The site on this bacterial DUF4258 domain-containing protein poses a mixed chemical problem. Its strands offer aromatic and aliphatic side chains, while its loops carry both positive and negative charges, so a binder has to cover nonpolar surface without stranding charged groups. All structures and binding changes described here were computed from modelled interfaces, not measured.

Target sequence: MKNYQHFHEKIIELAKKHILYTPHAIRQMNSEKRMITTNDVEKVISGGRIIEDYPDDKRGHSCLMHAEINERHIHIVCAPKDNYVAIITAYVPDKEIWSNNFNTRIKK

Starting nanobody (VHH): QVQLQESGGGLVQAGDSLRLSCTTSGSIDDDYNRGWFRQAPGEEREFGASINFDDSTYYADSVKGRFTISRDNAKNTVYLQMNSLKAEDTAVYYCAASEDYILTAASGYKYWGQGTQVTVSS

A model of the two together, with the target as the first chain:
């Protein structure tokens, strides 16, 4: 059974303390086609869902989260650290490779 | 438009080395994730190796220790160094790229090359 509740609660708790963004995440968020704000990221963390788990990520155990914010879908990849959450990347998922609900990848 | 072109494939003997290259053109930035996949006749395309925007690398167990993925962003090129080749490595090798976060799943890659044949004879 895939139960992310504990991991998600850890991420929420750490995000209240501090959120740090990688330079890559900042570049992706600031692109003209995305314009993803830090407030959007905070809403995905608090109100979204974990849709993929990456325990072997070399940046530490990370996950992919999804939420619909202001009528668009946002994905973030984040990792809980000792005293903060690291935002590895954020993007608007491509409907050519994600399902209509943007929770699962389209098999091809 | 993103275009990927593989090169460096060929026929080699078991135990030999080959280096594959994948050059990109068009509107691509250094933040794309890159991967190498392979497909033997009658099989599904399978993951070989990937390199993320931060140079983190991942390998399938079947190639770990023998294959090395790397990139040169100044040349818009990703390499796959294949050492100690085995007959089971015979396949068409594809490079792939995506803006979306992806580690190993083929279904997450948007852009694909045409493929280059690697044949390892015993």
């Amino acid at each position: 059974m895939k139960n992310y509740q504990h991991f998600h609660e850890k991420i929420i708790e750490l995000a209240k303390k501090h959120i740090l963004y990688t330079p890559h995440a900042i570049r992706q968020m600031n692109s003209e086609k995305r314009m993803i704000t830090t407030n959007d990221v905070e809403k995905v963390i608090s109100g979204g869902r974990i849709i993929e788990d990456y325990p072997d990520d070399k940046r530490g155990h990370s996950c992919l989260m999804h939420a619909e914010i202001n009528e668009r879908h946002i994905h973030i990849v984040c990792a809980p650290k000792d005293n903060y959450v690291a935002i590895i990347t954020a993007y608007v998922p491509d409907k050519e490779i994600w399902s209509n609900n943007f929770n699962t990848r389209i098999k091809k | 438009q993103v275009q990927l072109q593989e090169s460096g494939g060929g026929l080699v003997q078991a135990g030999d080395s080959l280096r594959l290259s994948c050059t990109t053109s068009g509107s691509i930035d250094d933040d794309y994730n890159r991967g190498w996949f392979r497909q033997a006749p009658g099989e599904e395309r399978e993951f070989g190796a990937s390199i993320n925007f931060d140079d983190s690398t991942y390998y399938a167990d079947s190639v770990k220790g023998r294959f090395t993925i790397s990139r040169d962003n100044a040349k818009n090129t990703v390499y796959l160094q294949m050492n100690s080749l085995k007959a089971e490595d015979t396949a068409v090798y594809y490079c792939a790229a995506s803006e979306d976060y992806i580690l190993t799943a083929a279904s997450g890659y948007k852009y694909w090359g045409q493929g280059t044949q690697v044949t390892v004879s015993s």

Numbering is sequential along each chain, and residues belong to the binder unless marked as the target's.

## Design 1

The combination of D31S, D54S and Y101W ranked lower than the starting incumbent. D31 and D54 had formed salt bridges with target R27 and R59, while Y101 in CDR3 had rested against target Y54, V77 and T89 and hydrogen-bonded to target D57. The variant could not be placed reliably, so lost charge and added bulk both remained suspects.

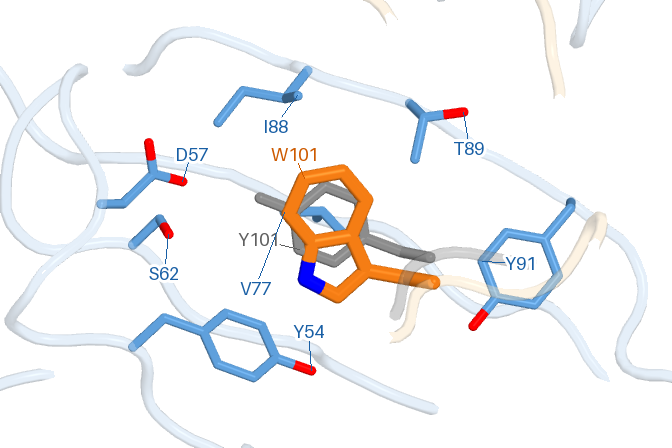
Y101W near target Y54, D57, V77 and T89, with the old side chain gray, the new one orange and target residues blue. Here and below, any dashes link polar atoms that lie close in one sampled model; the text counts only contacts that most of the models share.

## Design 2

D31R with Y58D was computed to be unfavorable. The first mutation reversed a CDR1 charge paired with target R27, and the second removed a CDR2 ring lying along target K58. No dependable binding geometry emerged, although repulsion between arginines was a plausible contributor.

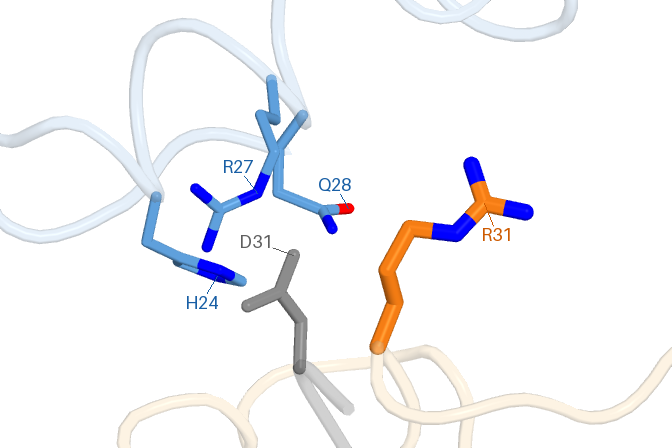
D31R beside target H24, R27 and Q28.

## Design 3

D54T and Y58F, both in CDR2, came out behind in the prediction. Threonine could not keep the salt bridge to target R59, and phenylalanine lacked the hydroxyl that had presumably bonded to the backbone of target K58. The new pose was uncertain, and neither loss was isolated.

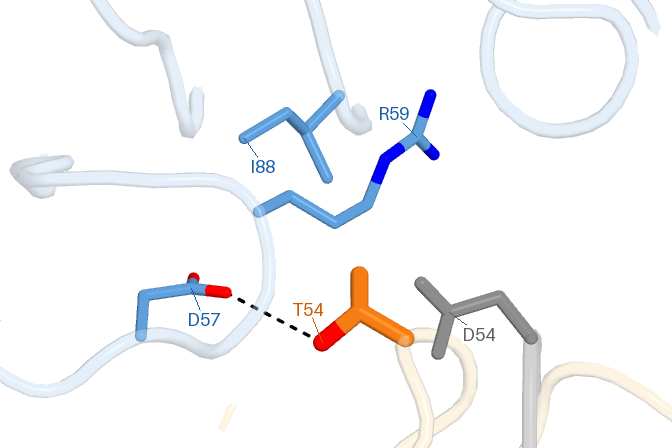
D54T with target D57, R59 and I88.

## Design 4

D100L alone was predicted to destabilize the complex. This CDR3 aspartate had leaned on target Y91, a neighbor that might seem to suit leucine. The variant had no trustworthy pose, but the result suggested that the surroundings disfavored a bulky nonpolar group.

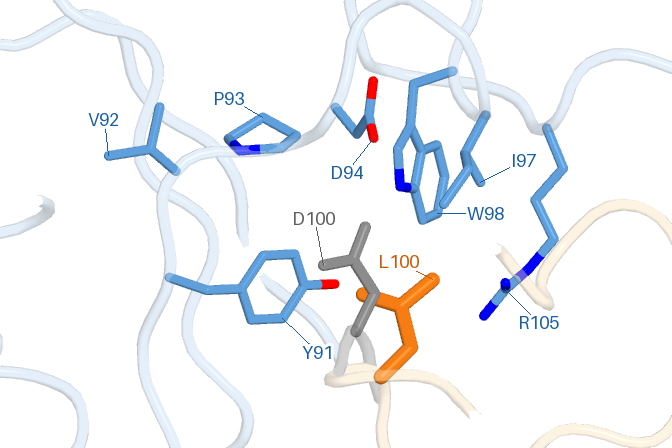
D100L among target Y91, D94, I97, W98 and R105.

## Design 5

T57R ranked level with the incumbent and was not kept. T57 in CDR2 had used its backbone to hydrogen-bond to target K58, whereas arginine only grazed that lysine. Apparently neither the bond nor the added charge mattered much.

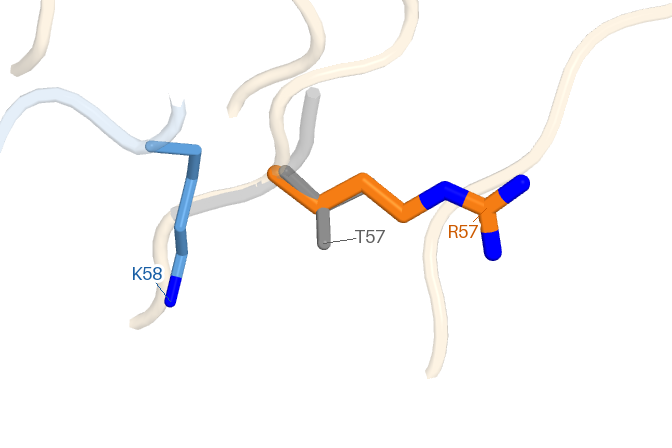
T57R next to target K58.

## Design 6

S56W, T57Q and D100M together were inferior by the score. S56 and T57 had bordered target K58, and D100 had touched target Y91. Without a reliable new pose the cause stayed open, though methionine echoed the earlier hydrophobic mutation at position 100.

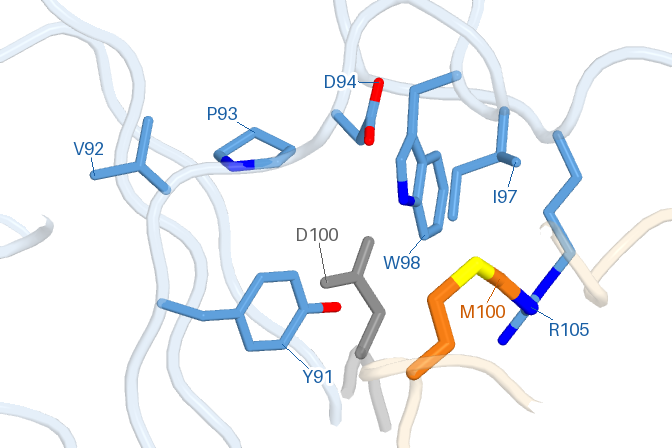
D100M amid target Y91, D94, I97 and W98.

## Design 7

The set F53S, S98R and G108Y ranked lower. F53 in CDR2 had covered target H24 and I88, while in CDR3 S98 had no consistent partner and G108 skimmed target I97 and R105. Losing the ring or crowding CDR3 could each have hurt, but the pose was too uncertain to tell.

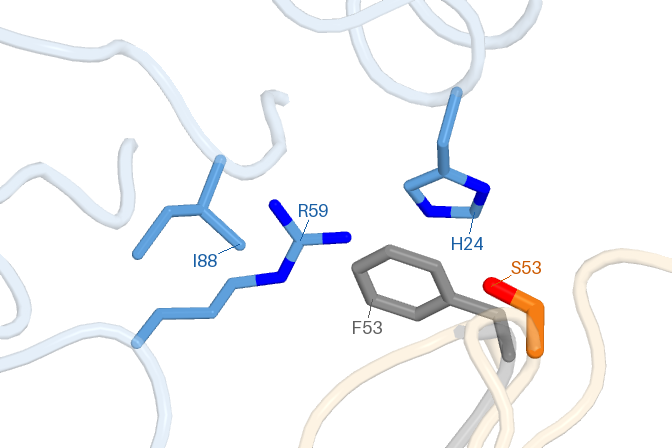
F53S laid onto the earlier design's pose, with target H24, R59 and I88.

## Design 8

E99Q with K110R, both in CDR3, was predicted to stabilize the complex and became the incumbent. Q99 gave up the glutamate's salt bridges to target K33 and R34, keeping only glancing contact. R110 preserved the lysine's bridge to target D94 and also reached target E96 and I97. The broader guanidinium group may have added useful surface, though neither mutation was tested alone.

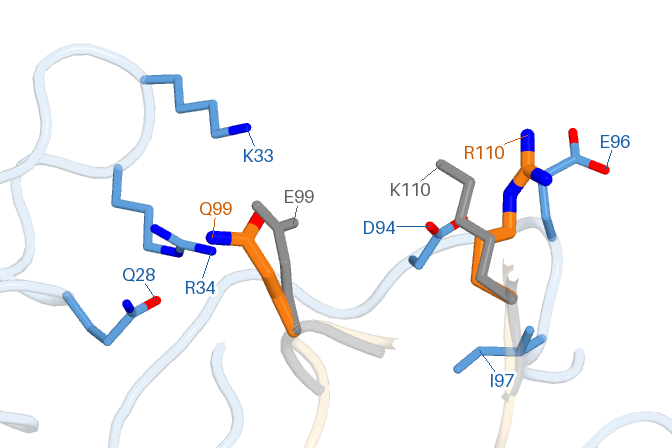
K110R and E99Q with target K33, R34, D94, E96 and I97.

## Design 9

D30E, T57S and D100T left the ranking essentially unchanged and were dropped. In a shifted pose, E30 in CDR1 engaged target H24, R27 and Q28, where D30 had lacked a stable partner. S57 kept the backbone bond to target K58, and T100 exchanged contacts around target Y91 and W98 for hydrogen bonds to target Y54 and R105. D31 meanwhile lost its bridge to target R27, so gains and losses may have cancelled.

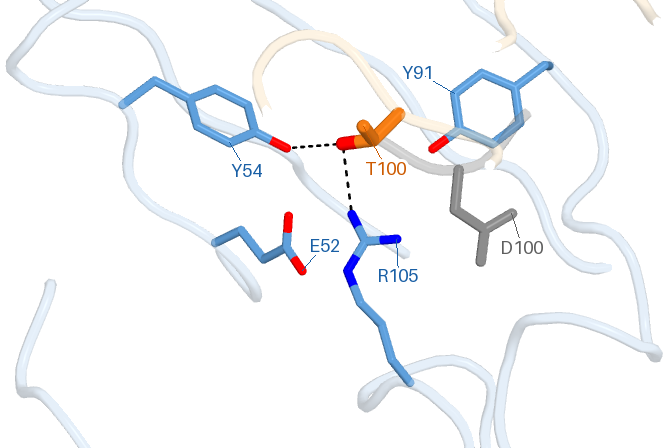
D100T with target E52, Y54, Y91 and R105, the old binder laid onto the new pose.

## Design 10

D54E plus R110Y came out far behind in the prediction. Both original residues had formed salt bridges, D54 with target R59 and R110 with target D94. Glutamate kept its charge at a longer reach, while tyrosine had none to offer. No credible pose was found to show which mattered more.

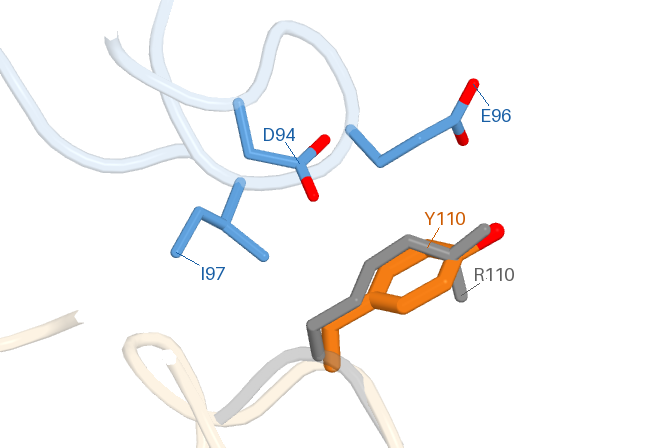
R110Y superimposed on the earlier design's pose, beside target D94, E96 and I97.

## Design 11

S56Q ranked higher and was carried forward. Serine had sat against target K58, whereas the longer glutamine hydrogen-bonded to target D57, a good acceptor for an amide. The pose also shifted: Q99 met target Y91 and D100 paired with target R105, while T57 lost its backbone bond to target K58. The gain belonged to this CDR2 mutation, but may have come partly through that repositioning.

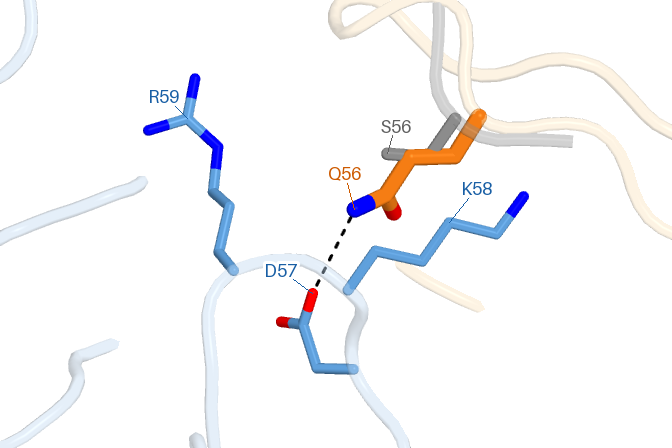
S56Q alongside target D57, K58 and R59.

## Design 12

Y32W, D54L and S98G were computed to be strongly unfavorable. W32 in CDR1 reached target I97, where tyrosine had made no lasting contact. L54 stayed against target R59 without the salt bridge, and D31 switched from target R27 to target R34. Position 98 had no regular partner before or after, so any effect there was probably on loop shape.

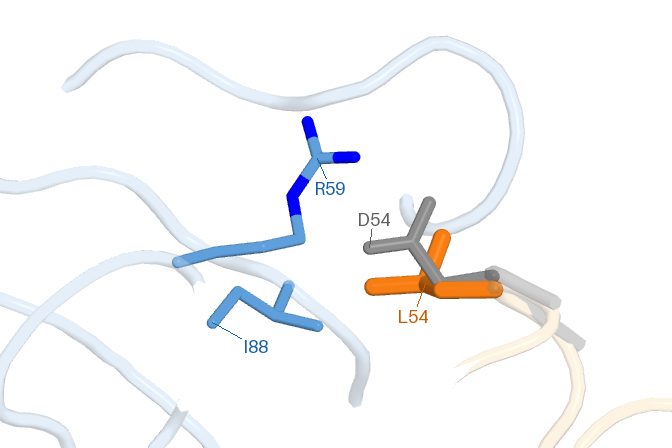
D54L near target R59 and I88.

## Design 13

The CDR3 mutations D100S, Y101L and I102N roughly tied with the incumbent, which stayed. S100 traded the bridge to target R105 for a hydrogen bond to target Y54. L101 still covered target Y54 and V77 but lost the bond to target D57, and N102 only brushed target Y54 and D57, which isoleucine had pressed against. The pose moved, and new CDR1 bonds to target Q28 and T89 may have compensated.

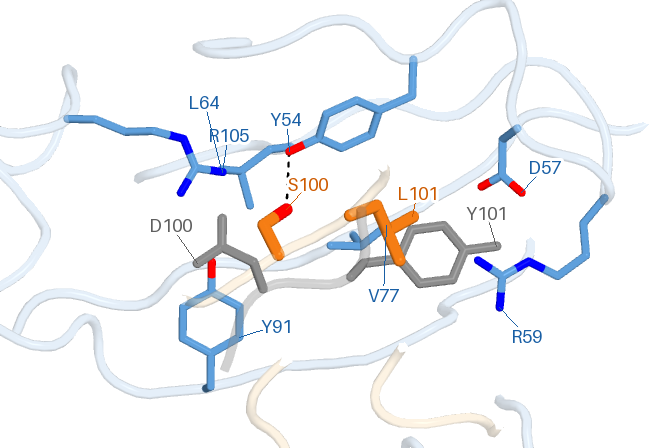
Y101L and D100S with target Y54, D57, V77 and R105.

## Design 14

Y32W with D54L was inferior by the score. W32 found no steady partner, and L54 lay against target R59 without balancing its charge. D31 also lost its bridge to target R27, although T57 regained its backbone bond. The setback was smaller than in design 12, suggesting that S98G had carried its own cost.

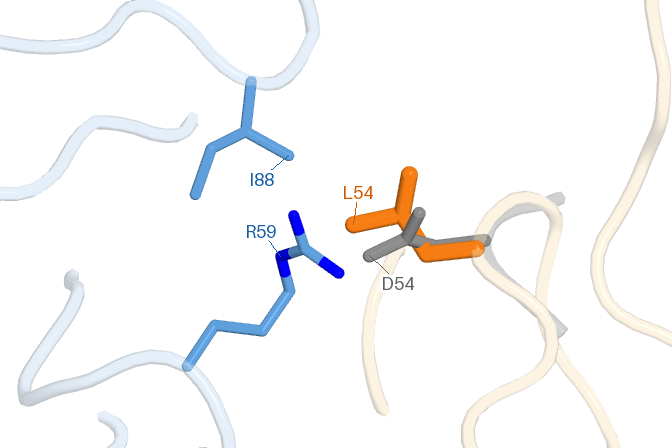
D54L shown with target R59 and I88.

## Design 15

Y32W, D54L and D100G came out ahead in the prediction and formed the new incumbent. W32 settled against target I97, L54 moved from target R59 to target H24, and G100 gave up the bridge to target R105. D30 bonded to target Q28, D31 left target R27 for target R34 and T89, and R110 lost its bridge to target D94.

Only D100G separated this from design 14, so glycine made the difference in this background, perhaps by giving CDR3 room or flexibility to reseat. Similar W32 and D31 contacts had appeared in design 12, so those alone did not explain the gain.

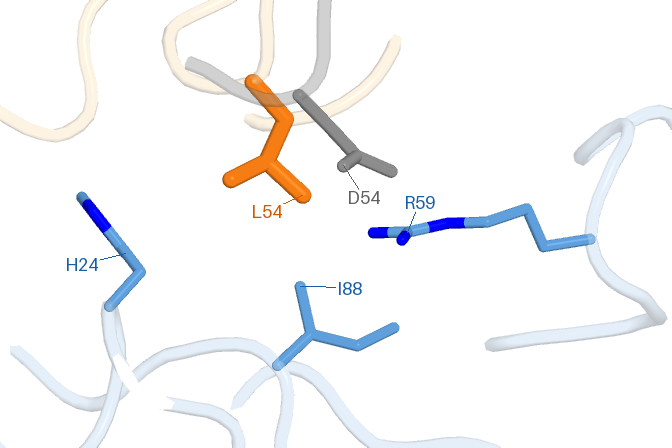
D54L with target H24, R59 and I88.

## Design 16

D31L, F53S and Q56K ranked far lower. D31 had bridged to target R34 and hydrogen-bonded to target H24 and T89, which leucine's side chain cannot do. F53S removed the ring covering target H24 and T89, and Q56K added positive charge near target D57 and R59. The variant's placement was unresolved, so the blame could not be divided.

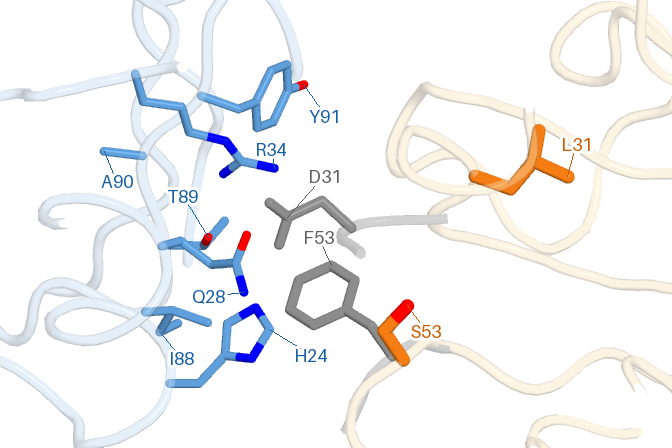
D31L and F53S laid onto the earlier design's pose, with target H24, Q28, R34, T89 and Y91.

## Design 17

A105R with A106R was computed to be neutral and was not adopted. Neither CDR3 position engaged the target consistently as alanine or as arginine, so the added charges probably stayed in solvent.

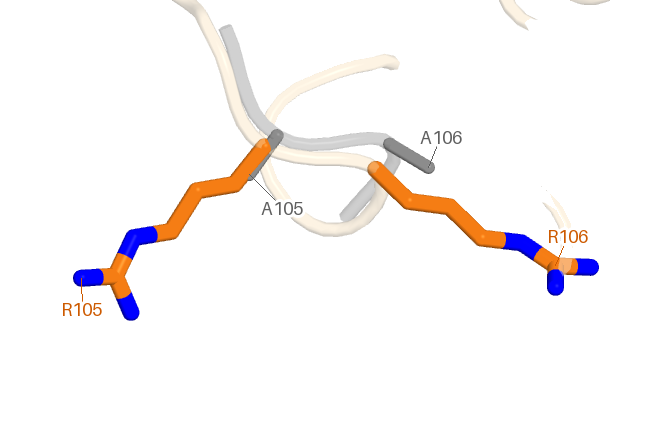
A105R and A106R, with no target residue close enough to draw.

## Design 18

F53W was predicted to destabilize the complex. Tryptophan kept the phenylalanine's contacts with target H24 and T89 and added a hydrogen bond to that histidine, but L54 lost its own contact there. The larger ring may have displaced its neighbor at a cost the new bond did not repay.

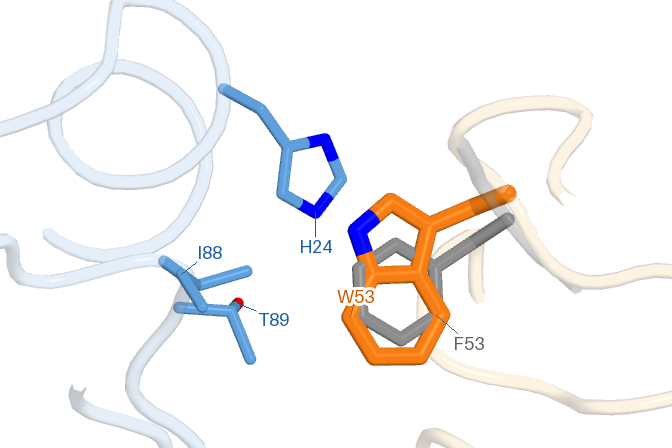
F53W against target H24, I88 and T89.

## The final design

Design 15 was the best overall and ranked far higher than the start, with a confidently predicted interface. It carried Y32W, D54L, S56Q, E99Q, D100G and K110R.

Final sequence: QVQLQESGGGLVQAGDSLRLSCTTSGSIDDDWNRGWFRQAPGEEREFGASINFLDQTYYADSVKGRFTISRDNAKNTVYLQMNSLKAEDTAVYYCAASQGYILTAASGYRYWGQGTQVTVSS

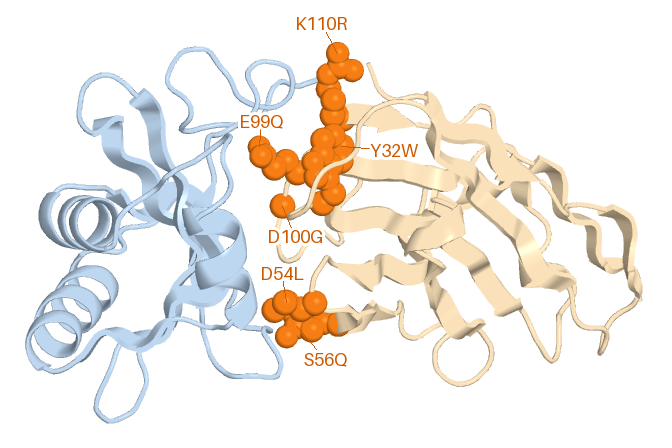
The whole final complex, with the target pale blue, the binder pale orange and side chains that differ from the start as orange spheres.

## What this target wants

The predictions favored an acidic CDR1, with D29 pairing with target K33, D30 bonding to target Q28, and D31 engaging target H24, R34 and T89. In CDR2 they favored phenylalanine at 53 and glutamine at 56, with Y58 retained along target K58. W32 and L54 supplied nonpolar contact, but came out ahead only alongside G100.

In CDR3, the preferred pattern was a neutral amide at 99 near target Y91 and W98, glycine at 100, and arginine at 110 against target E96 and I97. Y101 and I102 covered the patch around target Y54, although leucine and asparagine were tolerated there in one combination.

The predictions argued against large hydrophobic residues at 100 and tryptophan at 53. Designs that removed the acid at 31 or the ring at 53 also fell behind, always with other mutations present. Several salt bridges disappeared in designs that improved, so the modelled fit of the loops together seemed to matter more than keeping every charge pair.